Substitutions in an antibody against a Cytophagales peptidase

The target is a peptidase M15 family protein from Cytophagales, possibly a single domain of it: MKLTDNFFVSEVTCKCGCVLPDDIKANLKKVAKNLEVIRAEIGNKVLNINSGYRCLKHNTKVGGAKASKHMQGIATDIRCKTITPIELAKIIERLMDAGKISKGGIGVYKTFVHYDIRGYKVKF

The starting antibody Fv, with its heavy chain (HC) and light chain (LC) each numbered sequentially, is: VH: EVQLVESGGGLVQPGGSLRLSCAASGFTISDSATHWVRQAPGKGLEWVAYINPSEGLIYYADSVKGRFTISADTSKNTAYLQMNSLRAEDTAVYYCARSGKDKDDGFIAYWGQGTLVTVSS VL: DIQMTQSPSSLSASVGDRVTITCRASQSVRDYLAWYQQKPGKAPKLLIYSISRLQSGVPSRFSGSRSGTDFTLTISSLQPEDFATYYCQQSVKSPDTFGQGTKVEIK

Backbone model:
């Protein structure tokens, strides 16, 4: 089942296998629309989603923050095989500064980038 | 069975070079990450370098950036650490180490027995 | 860089004792936290990955837990073969960092 042209519900569901709430699915569709813009900017390369929605139980198990944007369905952890996390984060920041994607958090990790749509820019 | 065998250690003068090899068997090096971790005599573990060929990722500790180069040769199922401009503080046992197939690249499930590098005049 | 601060640096305990080792991360490491055991003259051995998951072949007396950025390795009943140095490691951000180690000695 598609959220957007290139992103499926199965890519953003909680890893514990719990039911995806309708309000969370709507939020994930908003995130996926932003991911489509990022994907286009990188030449339509595959963006792999390491993590999307996390329910409270799973978020606690993996050491996620109490106010995690993944619990609200507004965050994804993403990577691209041919683009380093540092380079991908720079692309995301450029698009955000240009108003082409929603403002939010950008977190750079060793193998992935956290992107969320919290409404204001923060880097971590 | 997964096995990692390091080679290429030895005695070298400051400013010299060595190339360490890590021959792998029982798995394919292109599908997971290879680490080099070192331990100076009587000291703790220090991560040195990381390569994941399939993701195109390479990282170095600040203490070795510009001097050490990690690489992989998938046709030989072997990873390498080229060490240039060696210093006395590079003296350590160097472990080749690998992540498991469970895709958690940072969790080092397999370790070689280590190869000693001594940098001394 | 993410600092991993282990405590204590060493401890002495008797066979059968419950042993607890703490590792504090200077910032969030998500679940990218592992524990290693190293005996003298040997390579490290993975004990626990993803905070609390036991590596295959590791005895069930070993366990891991988290409270915020504090991580704990517990040995529920210390055995003679557990005499070793233990390291925590974060791998969420480069450079990977290890704690300074905790040496467990038998009285």
């Amino acid at each position: 089942m598609k959220l957007t042209d290139n992103f499926f519900v199965s890519e953003v569901t909680c890893k514990c296998g719990c039911v995806l709430p309708d309000d969370i699915k709507a939020n994930l569709k908003k995130v996926a629309k932003n991911l489509e813009v990022i994907r286009a900017e990188i030449g339509n390369k595959v963006l792999n989603i390491n993590s999307g929605y996390r329910c409270l139980k799973h978020n606690t198990k993996v050491g996620g923050a109490k106010a995690s944007k993944h619990m609200q369905g507004i965050a994804t952890d993403i990577r691209c095989k041919t683009i380093t996390p540092i380079e991908l984060a720079k692309i995301i920041e450029r698009l955000m500064d240009a108003g082409k994607i929603s403002k939010g958090g950008i977190g750079v990790y060793k193998t992935f980038v956290h992107y969320d749509i919290r409404g204001y820019k923060v880097k971590f | 069975e997964v096995q990692l065998v390091e080679s290429g250690g030895g005695l070298v003068q400051p400013g010299g070079s060595l190339r360490l090899s890590c021959a792998a068997s029982g798995f394919t090096i292109s599908d997971s990450a290879t680490h080099w971790v070192r331990q100076a005599p009587g000291k703790g573990l220090e991560w040195v370098a990381y390569i994941n060929p399939s993701e195109g990722l390479i990282y170095y500790a600040d203490s070795v950036k510009g001097r050490f180069t990690i690489s992989a040769d998938t046709s030989k199922n072997t990873a390498y650490l080229q060490m240039n401009s060696l210093r006395a503080e590079d003296t350590a046992v160097y472990y080749c180490a690998r992540s498991g197939k469970d895709k958690d690249d940072g969790f080092i499930a397999y370790w070689g027995q280590g190869t000693l590098v001594t940098v001394s005049s | 860089d993410i600092q991993m601060t282990q405590s204590p640096s060493s401890l002495s305990a008797s066979v059968g004792d419950r042993v607890t080792i703490t590792c504090r991360a200077s910032q969030s490491v998500r679940d990218y936290l592992a524990w290693y055991q190293q005996k003298p003259g040997k390579a490290p051995k993975l004990l626990i990955y993803s905070i609390s998951r036991l590596q295959s072949g590791v005895p069930s007396r070993f366990s891991g837990s988290r409270s915020g950025t504090d991580f704990t390795l517990t040995i529920s009943s210390l055995q003679p073969e557990d005499f070793a140095t233990y390291y925590c490691q974060q791998s969420v951000k480069s450079p990977d960092t290890f704690g300074q180690g905790t040496k467990v000695e038998i009285k």

All structures and changes in binding described here are computed by a model, not measured.

What happens with LC D31N and LC S94A together? Asp31, in CDR-L1, rests against target Val62 and shares a backbone hydrogen bond with it, while Ser94, in CDR-L3, lies against target Lys110.

Prediction: The pair stabilizes the complex, and this variant becomes the working design. Both new residues keep the old contacts, and LC Arg53 comes near the like-charged target Lys61. These contacts do not explain the gain.

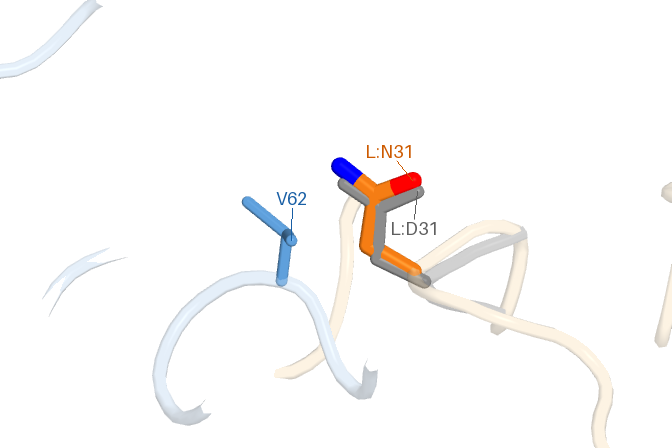
LC D31N beside target Val62, with the old side chain gray, the new one orange and target residues blue. These views use one predicted model apiece and draw its polar contacts as dashes; the text goes by what most predictions agree on, which may be fewer bonds.

How do HC Y59G and LC I51V fare? Tyr59, in CDR-H2, leans on target Lys110 and hydrogen-bonds to its backbone. Ile51, in CDR-L2, only grazes target Lys61, Val62 and Gly63.

Prediction: The complex is greatly destabilized, and no reliable binding arrangement emerges. Losing the tyrosine's ring and hydroxyl is the likelier cause, though the substitutions are not tested separately.

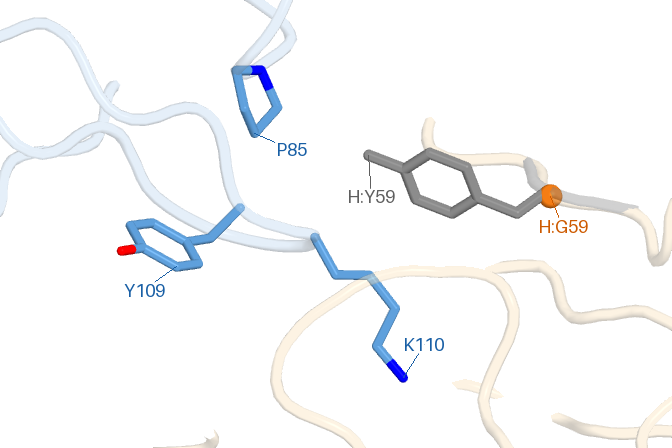
HC Y59G laid onto the working design's pose, with target Pro85, Tyr109 and Lys110.

What about HC S54D with LC R30E? Ser54, in CDR-H2, brushes target Lys81. Arg30, in CDR-L1, forms a salt bridge with target Asp77 and contacts Tyr109 and Phe112, while sitting near the target's positive Arg54.

Prediction: This combination destabilizes the complex. Asp54 gains a salt bridge to Lys81 and Glu30 gains one to Arg54, but Glu30 also faces the negative Asp77 and loses the aromatic contacts. Those costs probably outweigh the new charge pairs.

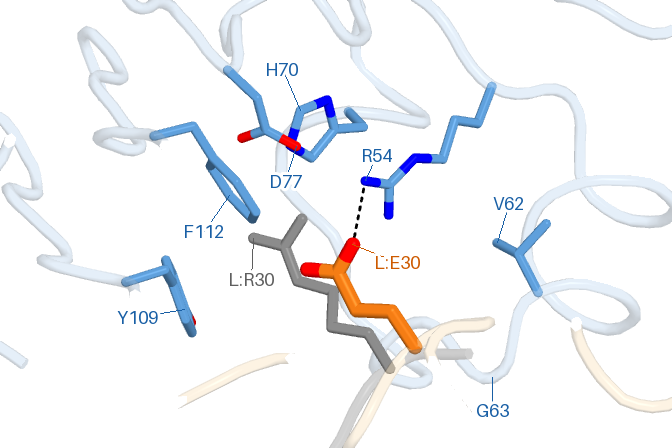
LC R30E among target residues including Arg54, Asp77, Tyr109 and Phe112.

Where do HC E55V and LC A94I lead? Glu55, in CDR-H2, makes a salt bridge with target Arg79, and Ala94 touches target Lys110.

Prediction: Destabilization follows. Val55 settles against target Lys81 but cannot pair with Arg79, while Ile94 still touches Lys110. The missing salt bridge is a plausible reason, although the bulkier isoleucine may contribute.

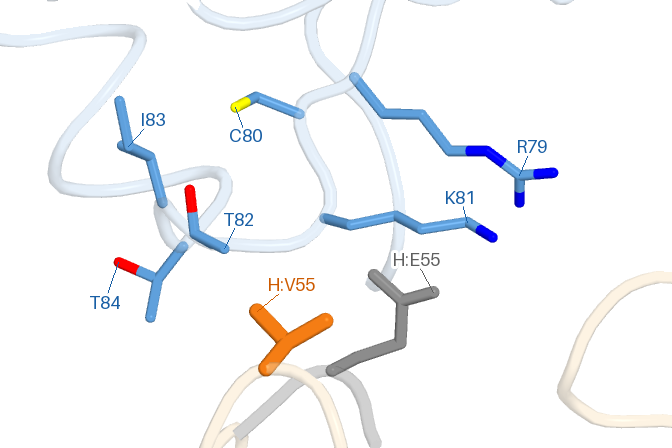
HC E55V beside the target stretch from Arg79 to Thr84.

What does HC G106E do alone? Gly106, in CDR-H3, makes only glancing contact with target Lys110.

Prediction: It stabilizes the complex and joins the working design. Glu106 forms a salt bridge with Lys110, so the benefit probably comes from placing a carboxylate where there was no side chain to meet the lysine.

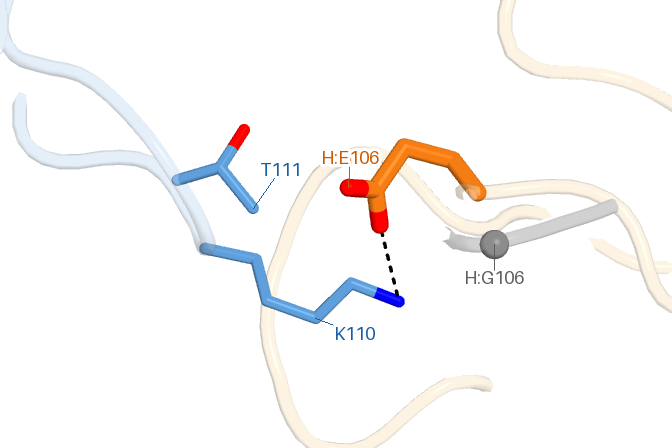
HC G106E with target Lys110 and Thr111.

How does the complex respond to HC Y50H? Tyr50, in CDR-H2, presses against target Lys110.

Prediction: The complex is destabilized. His50 still touches Lys110, but HC Glu55 trades its salt bridge with target Arg79 for contact with Lys81. The smaller ring may support the lysine less well and let the loop shift.

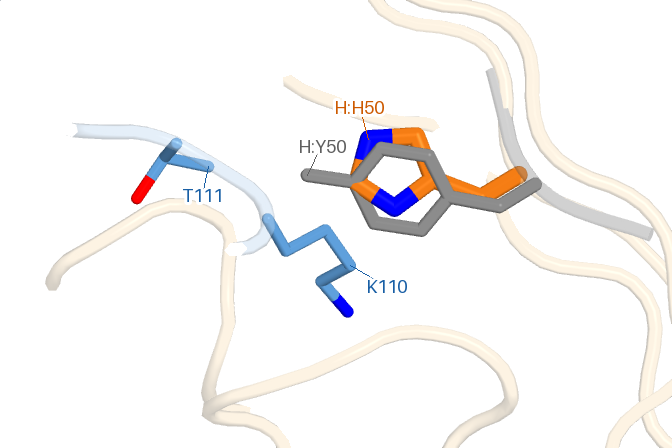
HC Y50H with target Lys110 and Thr111.

What comes of pairing LC V92D with LC D96F, both in CDR-L3? Val92 lies against target Tyr109 and shares a backbone hydrogen bond with target Lys110. Asp96 forms a salt bridge with that lysine.

Prediction: The result is a large destabilization, and the model cannot place the antibody with confidence. The variant puts a charge against an aromatic ring and removes one of the lysine's acidic partners. Either could be responsible.

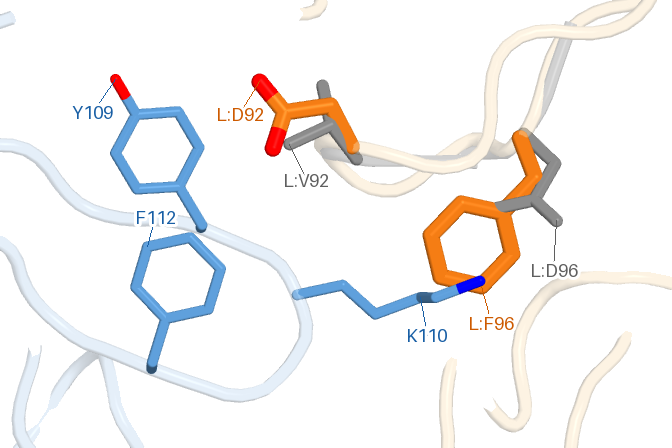
LC V92D and LC D96F laid onto the working design's pose, with target Tyr109, Lys110 and Phe112.

What is the effect of LC R30S with LC R53K? Arg30 pairs with target Asp77 and touches Phe112, close to target Arg54. Arg53, in CDR-L2, now has no lasting contact with the target.

Prediction: Together they strongly destabilize the complex. Ser30 merely skims target Val62, and Lys53 also lacks a stable contact. Serine is probably too short to replace the arginine's interactions, and a new contact between LC Val92 and Phe112 does not compensate.

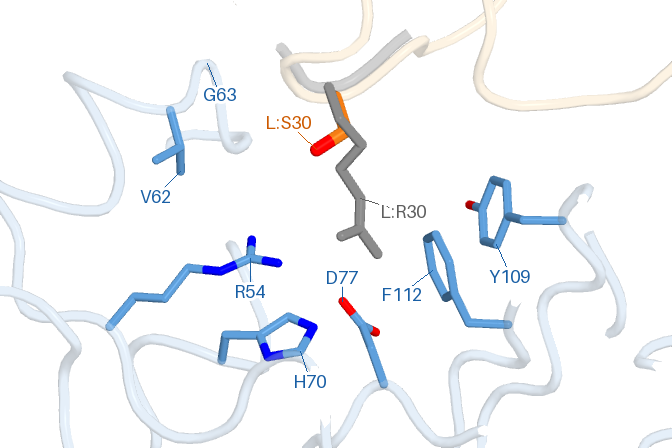
LC R30S among target residues including Val62, Asp77 and Phe112.

And LC D96N by itself? Asp96 holds its salt bridge to target Lys110, and asparagine is an uncharged residue of nearly the same shape.

Prediction: The complex is severely destabilized, with no dependable pose. Because so little else changes, the negative charge appears to be what matters, even with HC Glu106 available to the same lysine.

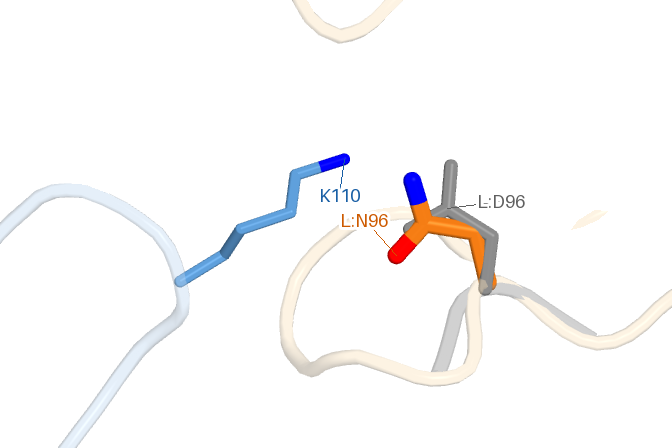
LC D96N laid onto the working design's pose, with target Lys110.

What follows from LC R53P and LC V92A? Arg53 has no persistent target contact, while Val92 touches target Tyr109 and bonds through its backbone to target Lys110.

Prediction: This variant stabilizes the complex, and both substitutions are carried forward. Ala92 keeps the valine's contacts, and Pro53 has no steady partner. Elsewhere, LC Arg30 gains a hydrogen bond to Tyr109, and LC Lys93 gains one to the backbone of target Phe124. A smaller residue at 92 may let its neighbours settle, but the proline could also contribute.

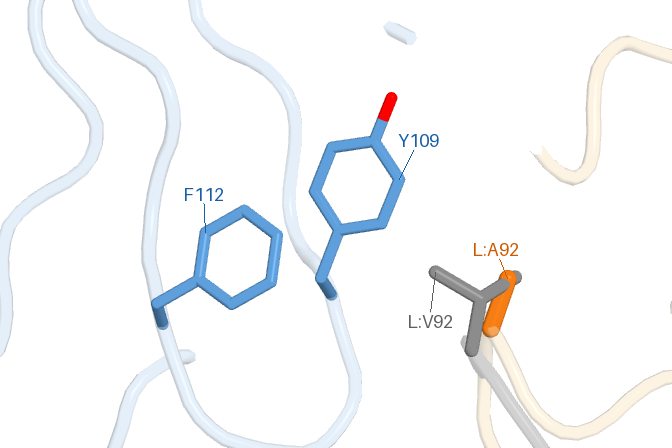
LC V92A with target Tyr109 and Phe112.

How do HC L57I and LC D96K turn out? Leu57, in CDR-H2, nestles against target Thr84 and Thr111, and Asp96 pairs with target Lys110.

Prediction: They destabilize the complex sharply, leaving its arrangement uncertain. Lys96 would set a positive charge against Lys110, and simply neutralizing this position is already costly. The isoleucine's own effect remains unknown.

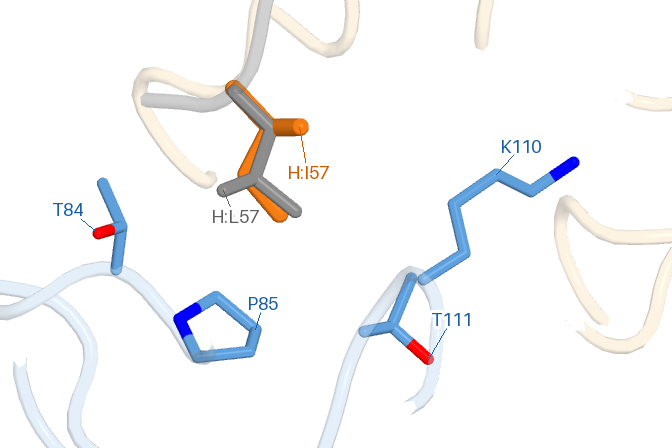
HC L57I laid onto the working design's pose, with target Thr84, Pro85, Lys110 and Thr111.

What if HC Y59E is combined with LC A92V? Tyr59 contacts target Lys110 and hydrogen-bonds to its backbone. Ala92 also bonds to that backbone and touches target Tyr109.

Prediction: Strong destabilization results, without a trustworthy pose. Valine at 92 is accommodated in earlier designs, so suspicion falls mainly on losing Tyr59. An acid near Lys110 seems to be no replacement for a well-placed aromatic ring.

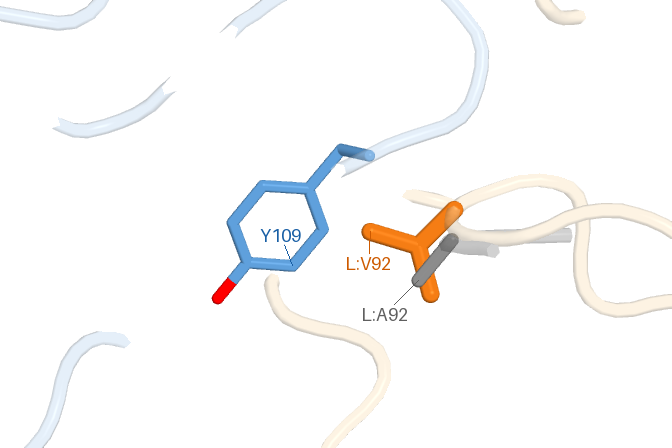
LC A92V with target Tyr109.

What does LC R30Y bring? Near target Arg54, Arg30 forms a salt bridge with target Asp77, hydrogen-bonds to Tyr109 and His114, and lies against Tyr109 and Phe112.

Prediction: Tyrosine destabilizes the complex. It keeps both aromatic contacts and adds one with target Gly64, but the salt bridge and hydrogen bonds disappear. As with glutamate and serine here, losing the arginine's polar interactions seems to cost more than is gained by removing a positive charge near Arg54.

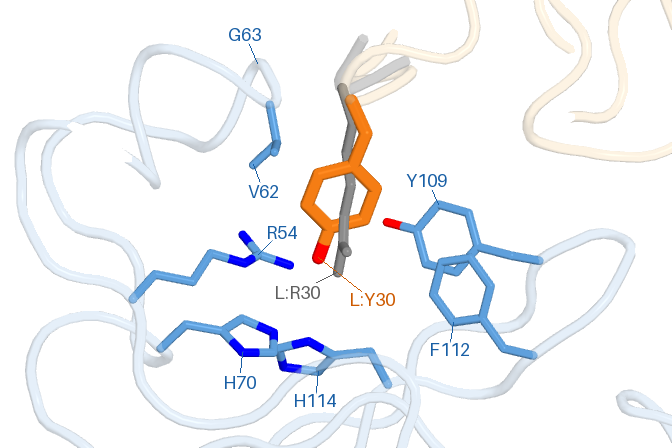
LC R30Y among target residues including Arg54, Tyr109, Phe112 and His114.

How does HC Y50T play out? Tyr50 rests its ring against target Lys110.

Prediction: The complex is heavily destabilized. Thr50 makes no sustained contact with the target. Histidine keeps the contact and costs less, which suggests that this position needs a large ring to reach the lysine.

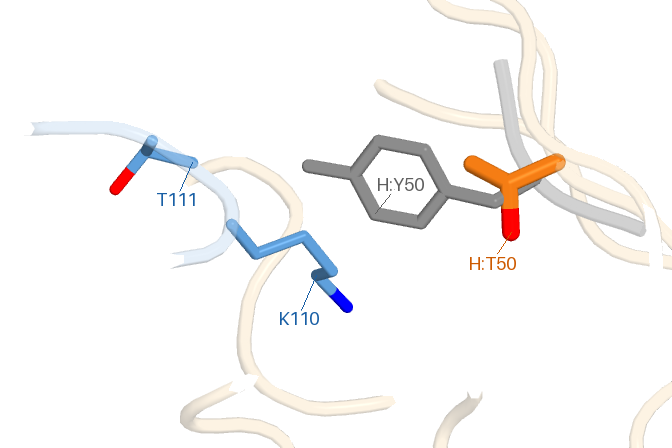
HC Y50T with target Lys110 and Thr111.

The best design carries HC G106E and LC D31N, R53P, V92A and S94A. It is predicted to form a much more stable complex than the starting antibody, with moderate confidence in the modelled interface.

Its sequence is: VH: EVQLVESGGGLVQPGGSLRLSCAASGFTISDSATHWVRQAPGKGLEWVAYINPSEGLIYYADSVKGRFTISADTSKNTAYLQMNSLRAEDTAVYYCARSGKDKDDEFIAYWGQGTLVTVSS VL: DIQMTQSPSSLSASVGDRVTITCRASQSVRNYLAWYQQKPGKAPKLLIYSISPLQSGVPSRFSGSRSGTDFTLTISSLQPEDFATYYCQQSAKAPDTFGQGTKVEIK

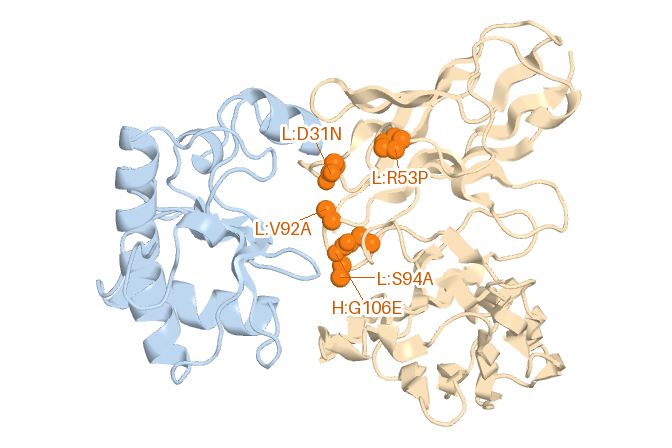
The whole final complex, with the target pale blue, the antibody pale orange and the changed side chains as orange spheres.

What, then, does this target want from a binder? The predictions favor surrounding target Lys110 with an acid at LC 96 and tyrosines at HC 50 and 59. Glutamate at HC 106 also helps, although in the best design it hydrogen-bonds to target Thr111 instead of pairing with the lysine. Arginine suits LC 30, where it joins target Asp77, Tyr109, Phe112 and His114, and glutamate appears to suit HC 55, opposite target Arg79. Alanines fit at LC 92 and 94, though neither is tested alone. HC Leu57 against target Thr84 and Thr111, LC Asn31 against Val62 and LC Tyr32 against Phe112 add further contact.

The predictions argue against removing or reversing the charge at LC 96, shrinking the tyrosines around Lys110, or giving up established salt bridges and hydrogen bonds for a new contact nearby.